# Designing a nanobody against a response regulator receiver protein

The target is a response regulator receiver protein from Myxococcia.

Target sequence: MKSHRVLIVEDDLEIRESLLEILEDQGYEAVGAENGLEALDRLRGPGPQPCLIFLDLMMPRMDGRAFRQEQLRTPELASIPVVVISAFRDLTPIAQEMKAVGLLEKPFQLQEFVSITRRHCPEVTASH

Starting nanobody: QVQLQESGGGLVQAGGSLRLSCAKSGRTYGLTRTGWFRQAPGKEREFVAAILLVFGDTNYADSVKGRFTILRDKGMNTAYLQMNSLEPEDTAVYYCAARRRILGTSSSIIFWGQGTQVTVSS

Modelled complex:
Amino acid sequence: MKSHRVLIVEDDLEIRESLLEILEDQGYEAVGAENGLEALDRLRGPGPQPCLIFLDLMMPRMDGRAFRQEQLRTPELASIPVVVISAFRDLTPIAQEMKAVGLLEKPFQLQEFVSITRRHCPEVTASH
Amino acid sequence: QVQLQESGGGLVQAGGSLRLSCAKSGRTYGLTRTGWFRQAPGKEREFVAAILLVFGDTNYADSVKGRFTILRDKGMNTAYLQMNSLEPEDTAVYYCAARRRILGTSSSIIFWGQGTQVTVSS
Repeated sequence: MKSHRVLIVEDDLEIRESLLEILEDQGYEAVGAENGLEALDRLRGPGPQPCLIFLDLMMPRMDGRAFRQEQLRTPELASIPVVVISAFRDLTPIAQEMKAVGLLEKPFQLQEFVSITRRHCPEVTASH
Repeated sequence: QVQLQESGGGLVQAGGSLRLSCAKSGRTYGLTRTGWFRQAPGKEREFVAAILLVFGDTNYADSVKGRFTILRDKGMNTAYLQMNSLEPEDTAVYYCAARRRILGTSSSIIFWGQGTQVTVSS
């Protein structure tokens, strides 16, 4: 069963915190990780599985490709959808290789981020 | 801690313009939003404008749309409020505000400046 938890995997603190704040404004439970290892720790920890993962490819320790490969090998985690975030120009081959359900090229608009979240996650009532 | 210092207030005639500045110092790393609020005598503090520091998206109160513009510099340590076509109803103390999430929680801290007086004479 899908939860209203969304995981943001992004090494830039200001980008990560801004995305988490936006998700919380929309009523989602927002969880951050600064790299793929921390993302795996979050996924293996307590609480419901995320309805969606946003995954930045440009991470220094465990890159997004390595994280996704490990996720796909792990039966409990493999079905969680992933949207790829990247500053690279042509993302289509990378998104297909990673079996992503969507793609956000930096810089992206706030509305794009909110829309793709709502498409893959349960409806929520906006927080106040 | 984050410290906010407003400047640029003063007395101006109706129809005139002012630019307010908000200098941010201290631990400014991790702020997500900067904005402006105002409080007229006998009224509650009200939202004026805000800017998302990473995305650059802006929001304005309906009463100031088209007349006020929130801006930031490249370093994101100074925010501005350009106020054009000022009306006597814009008379208020203007406060700069900045927002940071508390790491590991869904809570936020809002930092406030001391305020700067704007008086619009008819």

All structures and binding effects here are computed rather than measured, so they may be mistaken.

1. True or false: the R101Y+L103H variant would outperform the starting design, our first incumbent? False, it is predicted to underperform. In the binder's CDR3, Arg101 forms salt bridges with target Glu17 and Glu24 and lies against Leu20 and Glu21, while binder Leu103 touches target Glu17. The variant cannot be placed reliably, and neither mutation can be blamed alone.

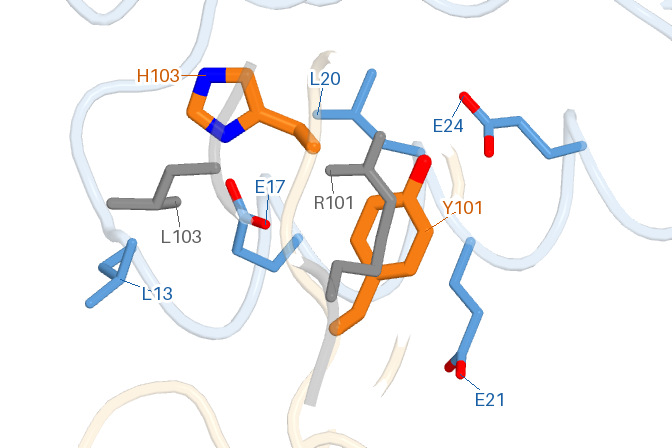
R101Y+L103H near target Glu17, Leu20, Glu21 and Glu24, with old side chains gray, new ones orange and target residues blue. The close-ups each come from a single predicted structure, whose polar contacts are dashed; a bond that most other predictions lack is treated as absent in the text.

2. Does the S108R variant still hold onto the target as well as before? Yes, and even better, by prediction. Binder Ser108 in CDR3 only grazes target Glu21, whereas arginine forms salt bridges with Glu21, Glu24 and Asp25. Its length and positive charge appear to suit this acidic helix face. The variant becomes the incumbent.

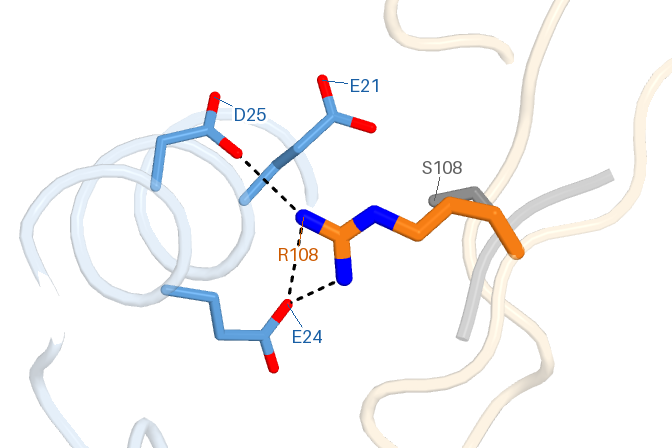
S108R beside target Glu21, Glu24 and Asp25.

3. Would you keep the R101I variant or drop it? Drop it; predicted binding suffers greatly. Isoleucine is nonpolar like the stem of binder Arg101, but cannot pair with target Glu17 and Glu24. No dependable binding mode emerges, suggesting that the arginine's charge and reach matter.

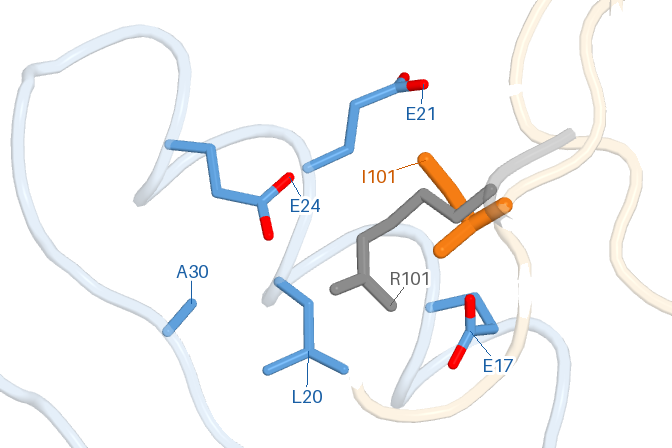
R101I laid onto the earlier design's pose, near target Glu17, Leu20, Glu21 and Glu24.

4. Up, down, or flat: binding after R33H+R108H? Far down, in the prediction. Binder Arg33 in CDR1 and Arg108 both pair with target Glu21 and Asp25, and the latter also with Glu24. Histidine, shorter and mostly uncharged, probably cannot sustain this network, though the variant's placement is too uncertain to tell.

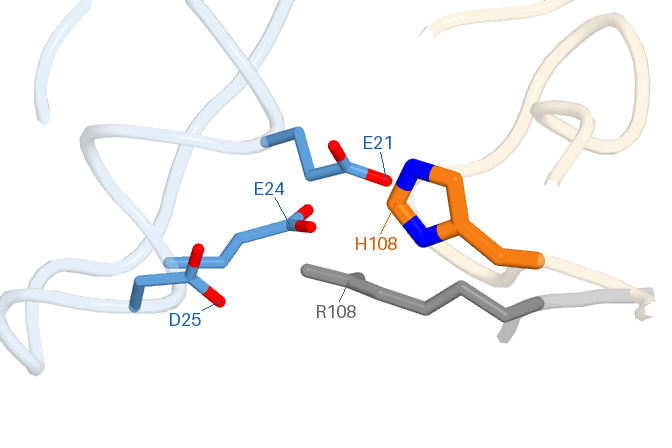
R108H laid onto the earlier design's pose, near target Glu21, Glu24 and Asp25.

5. True or false: the R108T variant would bind better than the incumbent? False, it is expected to bind less well. The salt bridges to target Glu21, Glu24 and Asp25 vanish, and threonine merely brushes Glu21, much like the original serine. This supports the case for a long, positive side chain here.

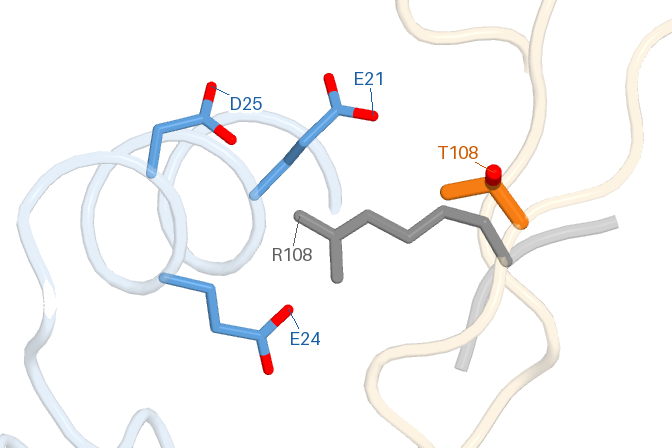
R108T beside target Glu21, Glu24 and Asp25.

6. Does the T32R+R101Y variant hold on as well as the incumbent? No, its modelled hold is far weaker. Binder Thr32 in CDR1 nestles against target Glu17 and Glu21, hydrogen bonding to the latter. The variant replaces both this small residue and binder Arg101, and finds no convincing placement. An arginine added elsewhere apparently does not make up for the one removed.

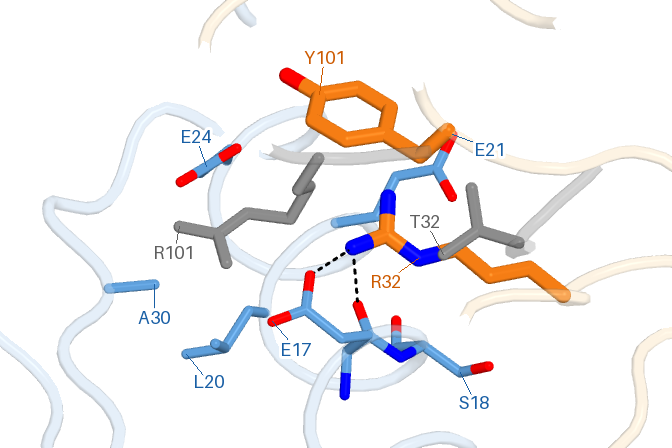
T32R+R101Y near target Glu17, Ser18, Glu21 and Glu24.

7. Would you keep or drop the V54G+R99N variant? Drop it; computed binding falls sharply. Binder Val54 in CDR2 rests against target Glu14, Ile15 and Ser18, while binder Arg99 in CDR3 forms a salt bridge with target Glu21. With both replaced and no trustworthy complex to inspect, either loss could be responsible.

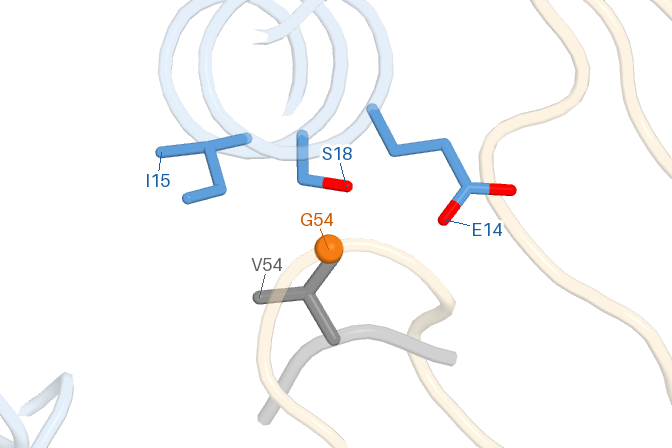
V54G beside target Glu14, Ile15 and Ser18.

8. Up, down, or flat: binding after Y29G+R33S? Up, by prediction, making this the incumbent. In CDR1, Gly29 only skims target Leu13 and Glu14, where tyrosine made fuller contact, and Ser33 gives up the salt bridges to target Glu21 and Asp25. In exchange, the backbone of binder Gly30 hydrogen bonds to target Glu14, and binder Arg108 settles against target Glu21. Smaller side chains may let the loops seat better, though neither mutation is tested alone.

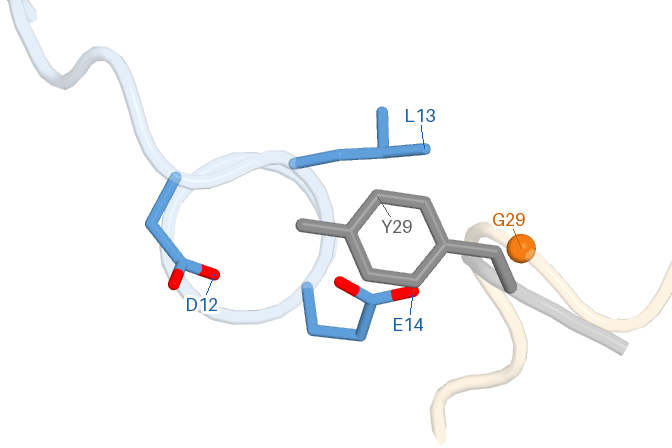
Y29G beside target Asp12, Leu13 and Glu14.

9. True or false: the G30Q+V54I variant would beat the incumbent? False, it is predicted to fall far short. Glutamine may disfavor the backbone shape that lets binder Gly30 bond to target Glu14, or isoleucine may crowd valine's spot against target Glu14, Ile15 and Ser18. Without a reliable structure, both ideas remain guesses.

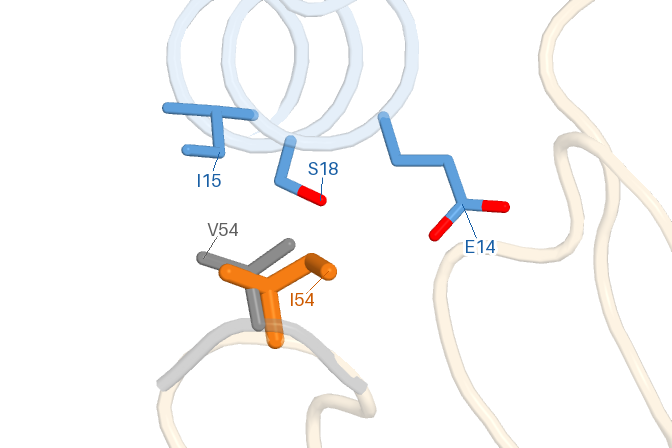
V54I beside target Glu14, Ile15 and Ser18.

10. Does the S33Y+G56D variant grip the target as well as before? No, its expected grip is much weaker. Neither original residue makes lasting contact; binder Tyr33 now just grazes target Glu21, and Asp56 in CDR2 finds no steady partner. Binder Thr32 gains contact with target Ser18, but binder Gly30 loses its hydrogen bond to target Glu14. That loss, or added negative charge near an acidic target, may contribute.

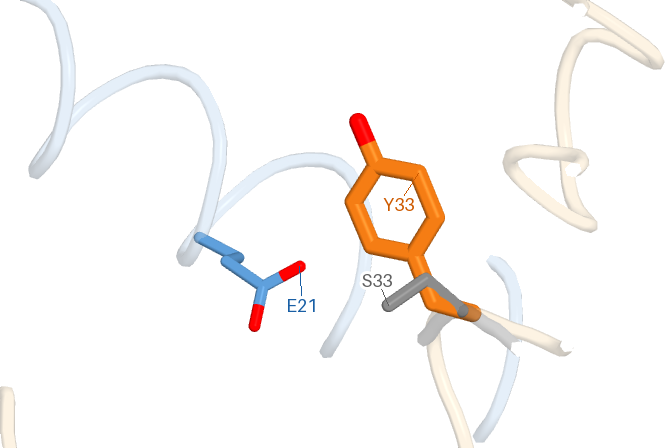
S33Y beside target Glu21.

11. Would you keep the V54G+F55L+L103P variant or drop it? Keep it as the incumbent; predicted binding improves. Binder Gly54 trades valine's packing for a backbone hydrogen bond to target Ser18. Binder Leu55 retains phenylalanine's hydrophobic contacts with target Leu19, Ile22, Phe108 and Leu110, but lets go of Gln109. Binder position 103 has no steady contact before or after. Elsewhere, binder Leu52 now meets target Ser18 and Ile22, and binder Thr32 meets Ser18, although binder Gly30 loses its bond to target Glu14. A slimmer CDR2 may sit closer to the helix, but the credit belongs to the whole set.

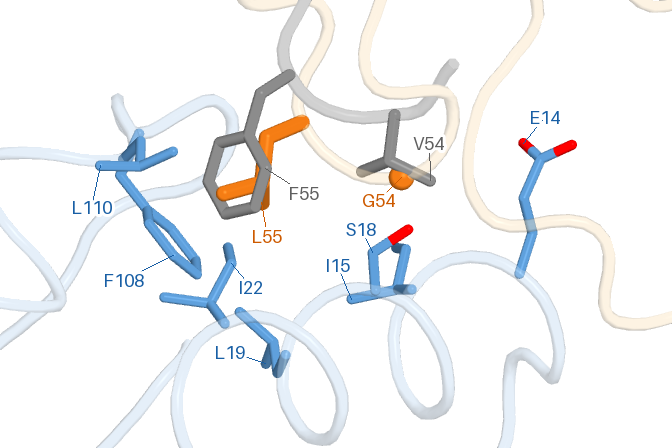
V54G+F55L near target Ser18, Leu19, Ile22, Phe108 and Leu110.

12. Up, down, or flat: binding after S33Y+R99K? About flat, as modelled, so the incumbent stays. Binder Lys99 preserves the salt bridge to target Glu21, and both new side chains lean against that residue without evident benefit. Tolerance of S33Y here casts suspicion on G56D in variant 10, although the backgrounds differ.

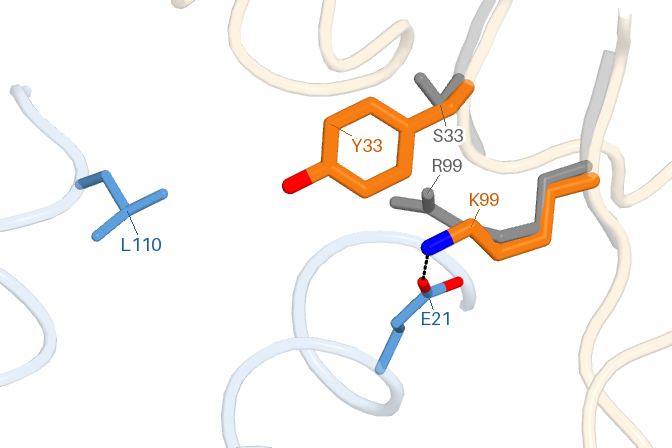
S33Y+R99K with target Glu21 and Leu110.

13. True or false: the L52T+R101Y variant would outperform the incumbent? False, its computed binding is far poorer, with no credible placement. Threonine offers less nonpolar surface than binder Leu52 for target Ser18 and Ile22, and tyrosine lacks the charge that binder Arg101 brings to target Glu17 and Glu24. Both may hurt.

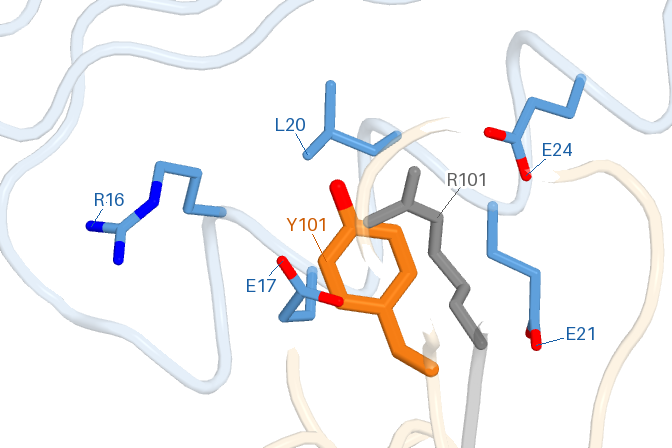
R101Y laid onto the earlier design's pose, near target Glu17, Leu20, Glu21 and Glu24.

14. Does the R99K+S106P variant still hold on as well as before? Yes, about as well, by prediction. Lysine again maintains the salt bridge to target Glu21, suggesting that either positive residue serves. Position 106 in CDR3 makes no lasting contact as serine or proline. The incumbent is unchanged.

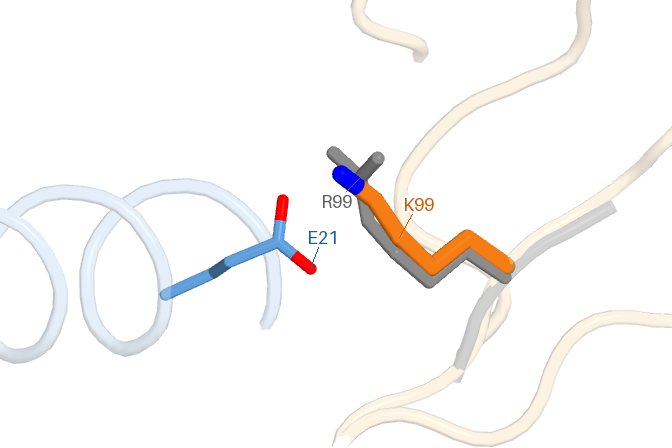
R99K beside target Glu21.

15. Would you keep or drop the L53F+D57L variant? Drop it; modelled binding suffers. In CDR2, Asp57 touches target Gln109 and Leu110 and hydrogen bonds to the latter's backbone; leucine keeps only the packing against Leu110. Binder Phe53 touches target Glu14, as leucine did. Binder Lys74 gains packing against that glutamate, but binder Thr32 and Leu55 lose target Ser18 and Leu110, respectively. The missing hydrogen bond is a plausible, unproven cause.

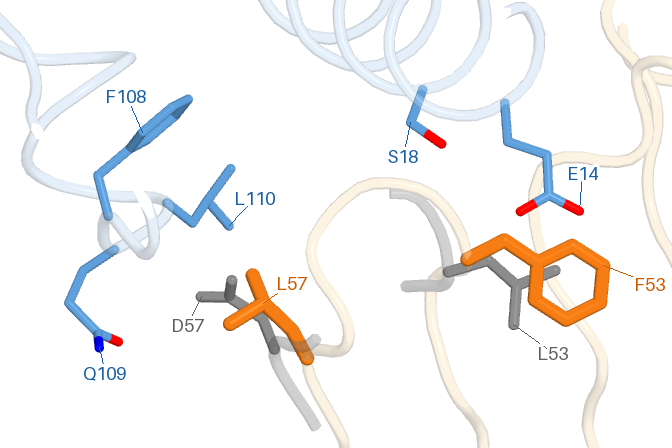
L53F+D57L near target Glu14, Gln109 and Leu110.

16. Up, down, or flat: binding after L53I+L55E+R101S? Steeply down, in the prediction. Besides altering binder Leu53 next to target Glu14, the variant puts a charge where binder Leu55 meets a hydrophobic patch and removes the salt bridges of binder Arg101. The latter two changes seem the likelier culprits, but no clear binding mode emerges.

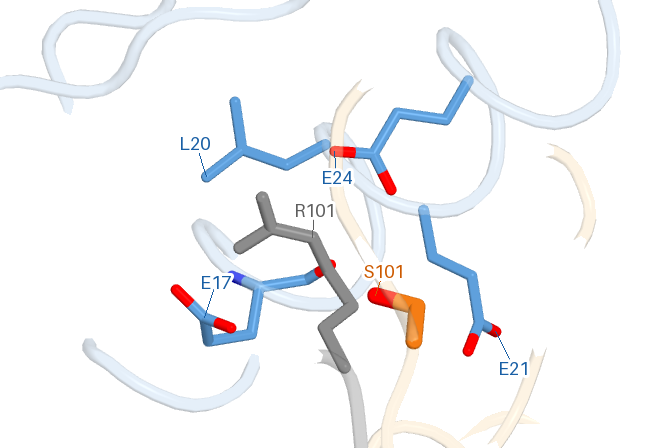
R101S laid onto the earlier design's pose, near target Glu17, Leu20, Glu21 and Glu24.

17. True or false: the G29E+R101L variant would bind better than the incumbent? False, it is expected to do far worse. Binder Gly29 hardly reaches target Leu13, and glutamate would bring negative charge to an acidic neighborhood. Leucine cannot replace the salt bridges from binder Arg101 to target Glu17 and Glu24. Both may contribute, though the variant's placement is unresolved.

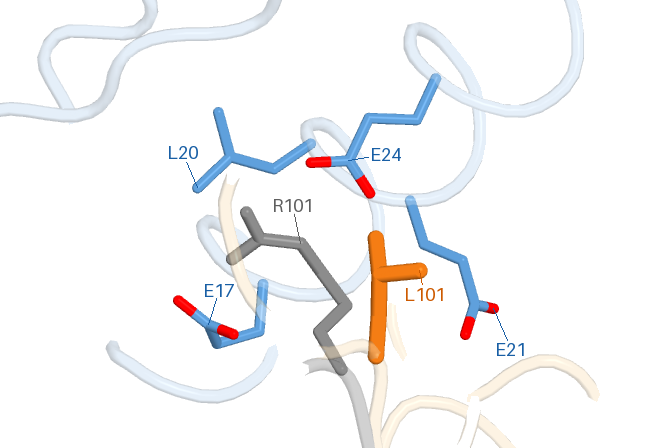
R101L laid onto the earlier design's pose, near target Glu17, Leu20, Glu21 and Glu24.

The best design overall is variant 11, carrying Y29G+R33S+V54G+F55L+L103P+S108R. It is predicted to bind far better than the starting nanobody, with moderate confidence in its modelled interface.

Final sequence: QVQLQESGGGLVQAGGSLRLSCAKSGRTGGLTSTGWFRQAPGKEREFVAAILLGLGDTNYADSVKGRFTILRDKGMNTAYLQMNSLEPEDTAVYYCAARRRIPGTSSRIIFWGQGTQVTVSS

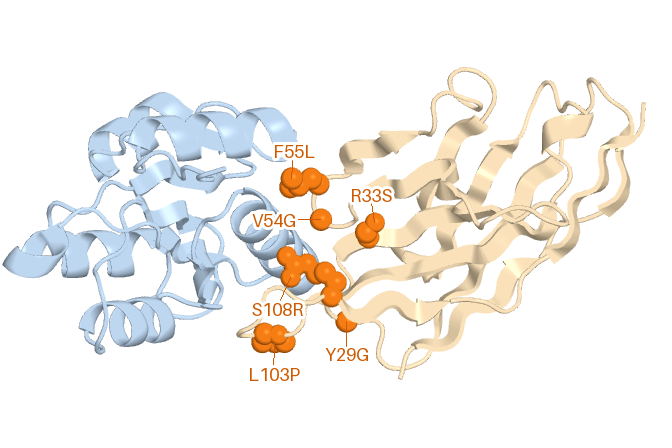
The final complex, with the target pale blue, the binder pale orange and side chains that differ from the start as orange spheres.

The predictions favor long, positive side chains facing the target's acidic Glu17, Glu21, Glu24 and Asp25: arginine at binder positions 101 and 108, and arginine or lysine at 99. The binder's small, polar Thr32 adds a hydrogen bond to target Glu21. From the framework, Arg72 and Lys74 pair with target Glu14, the lysine also reaching Asp12.

In CDR2, they favor a compact fit: Leu52 against target Ser18 and Ile22, Gly54 bonding to target Ser18, Leu55 on the target's hydrophobic Leu19, Ile22, Phe108 and Leu110, and Asp57 accepting a hydrogen bond from the target backbone.

Above all, they argue against replacing binder Arg101, since every variant that does so fares worse, and against shortening Arg108. More tentatively, because these mutations come in combinations, they discourage new acidic residues at binder positions 29, 55 and 56 and extra bulk at 30 and 54. Not every salt bridge appears necessary, however: the best predicted binder does without Arg33.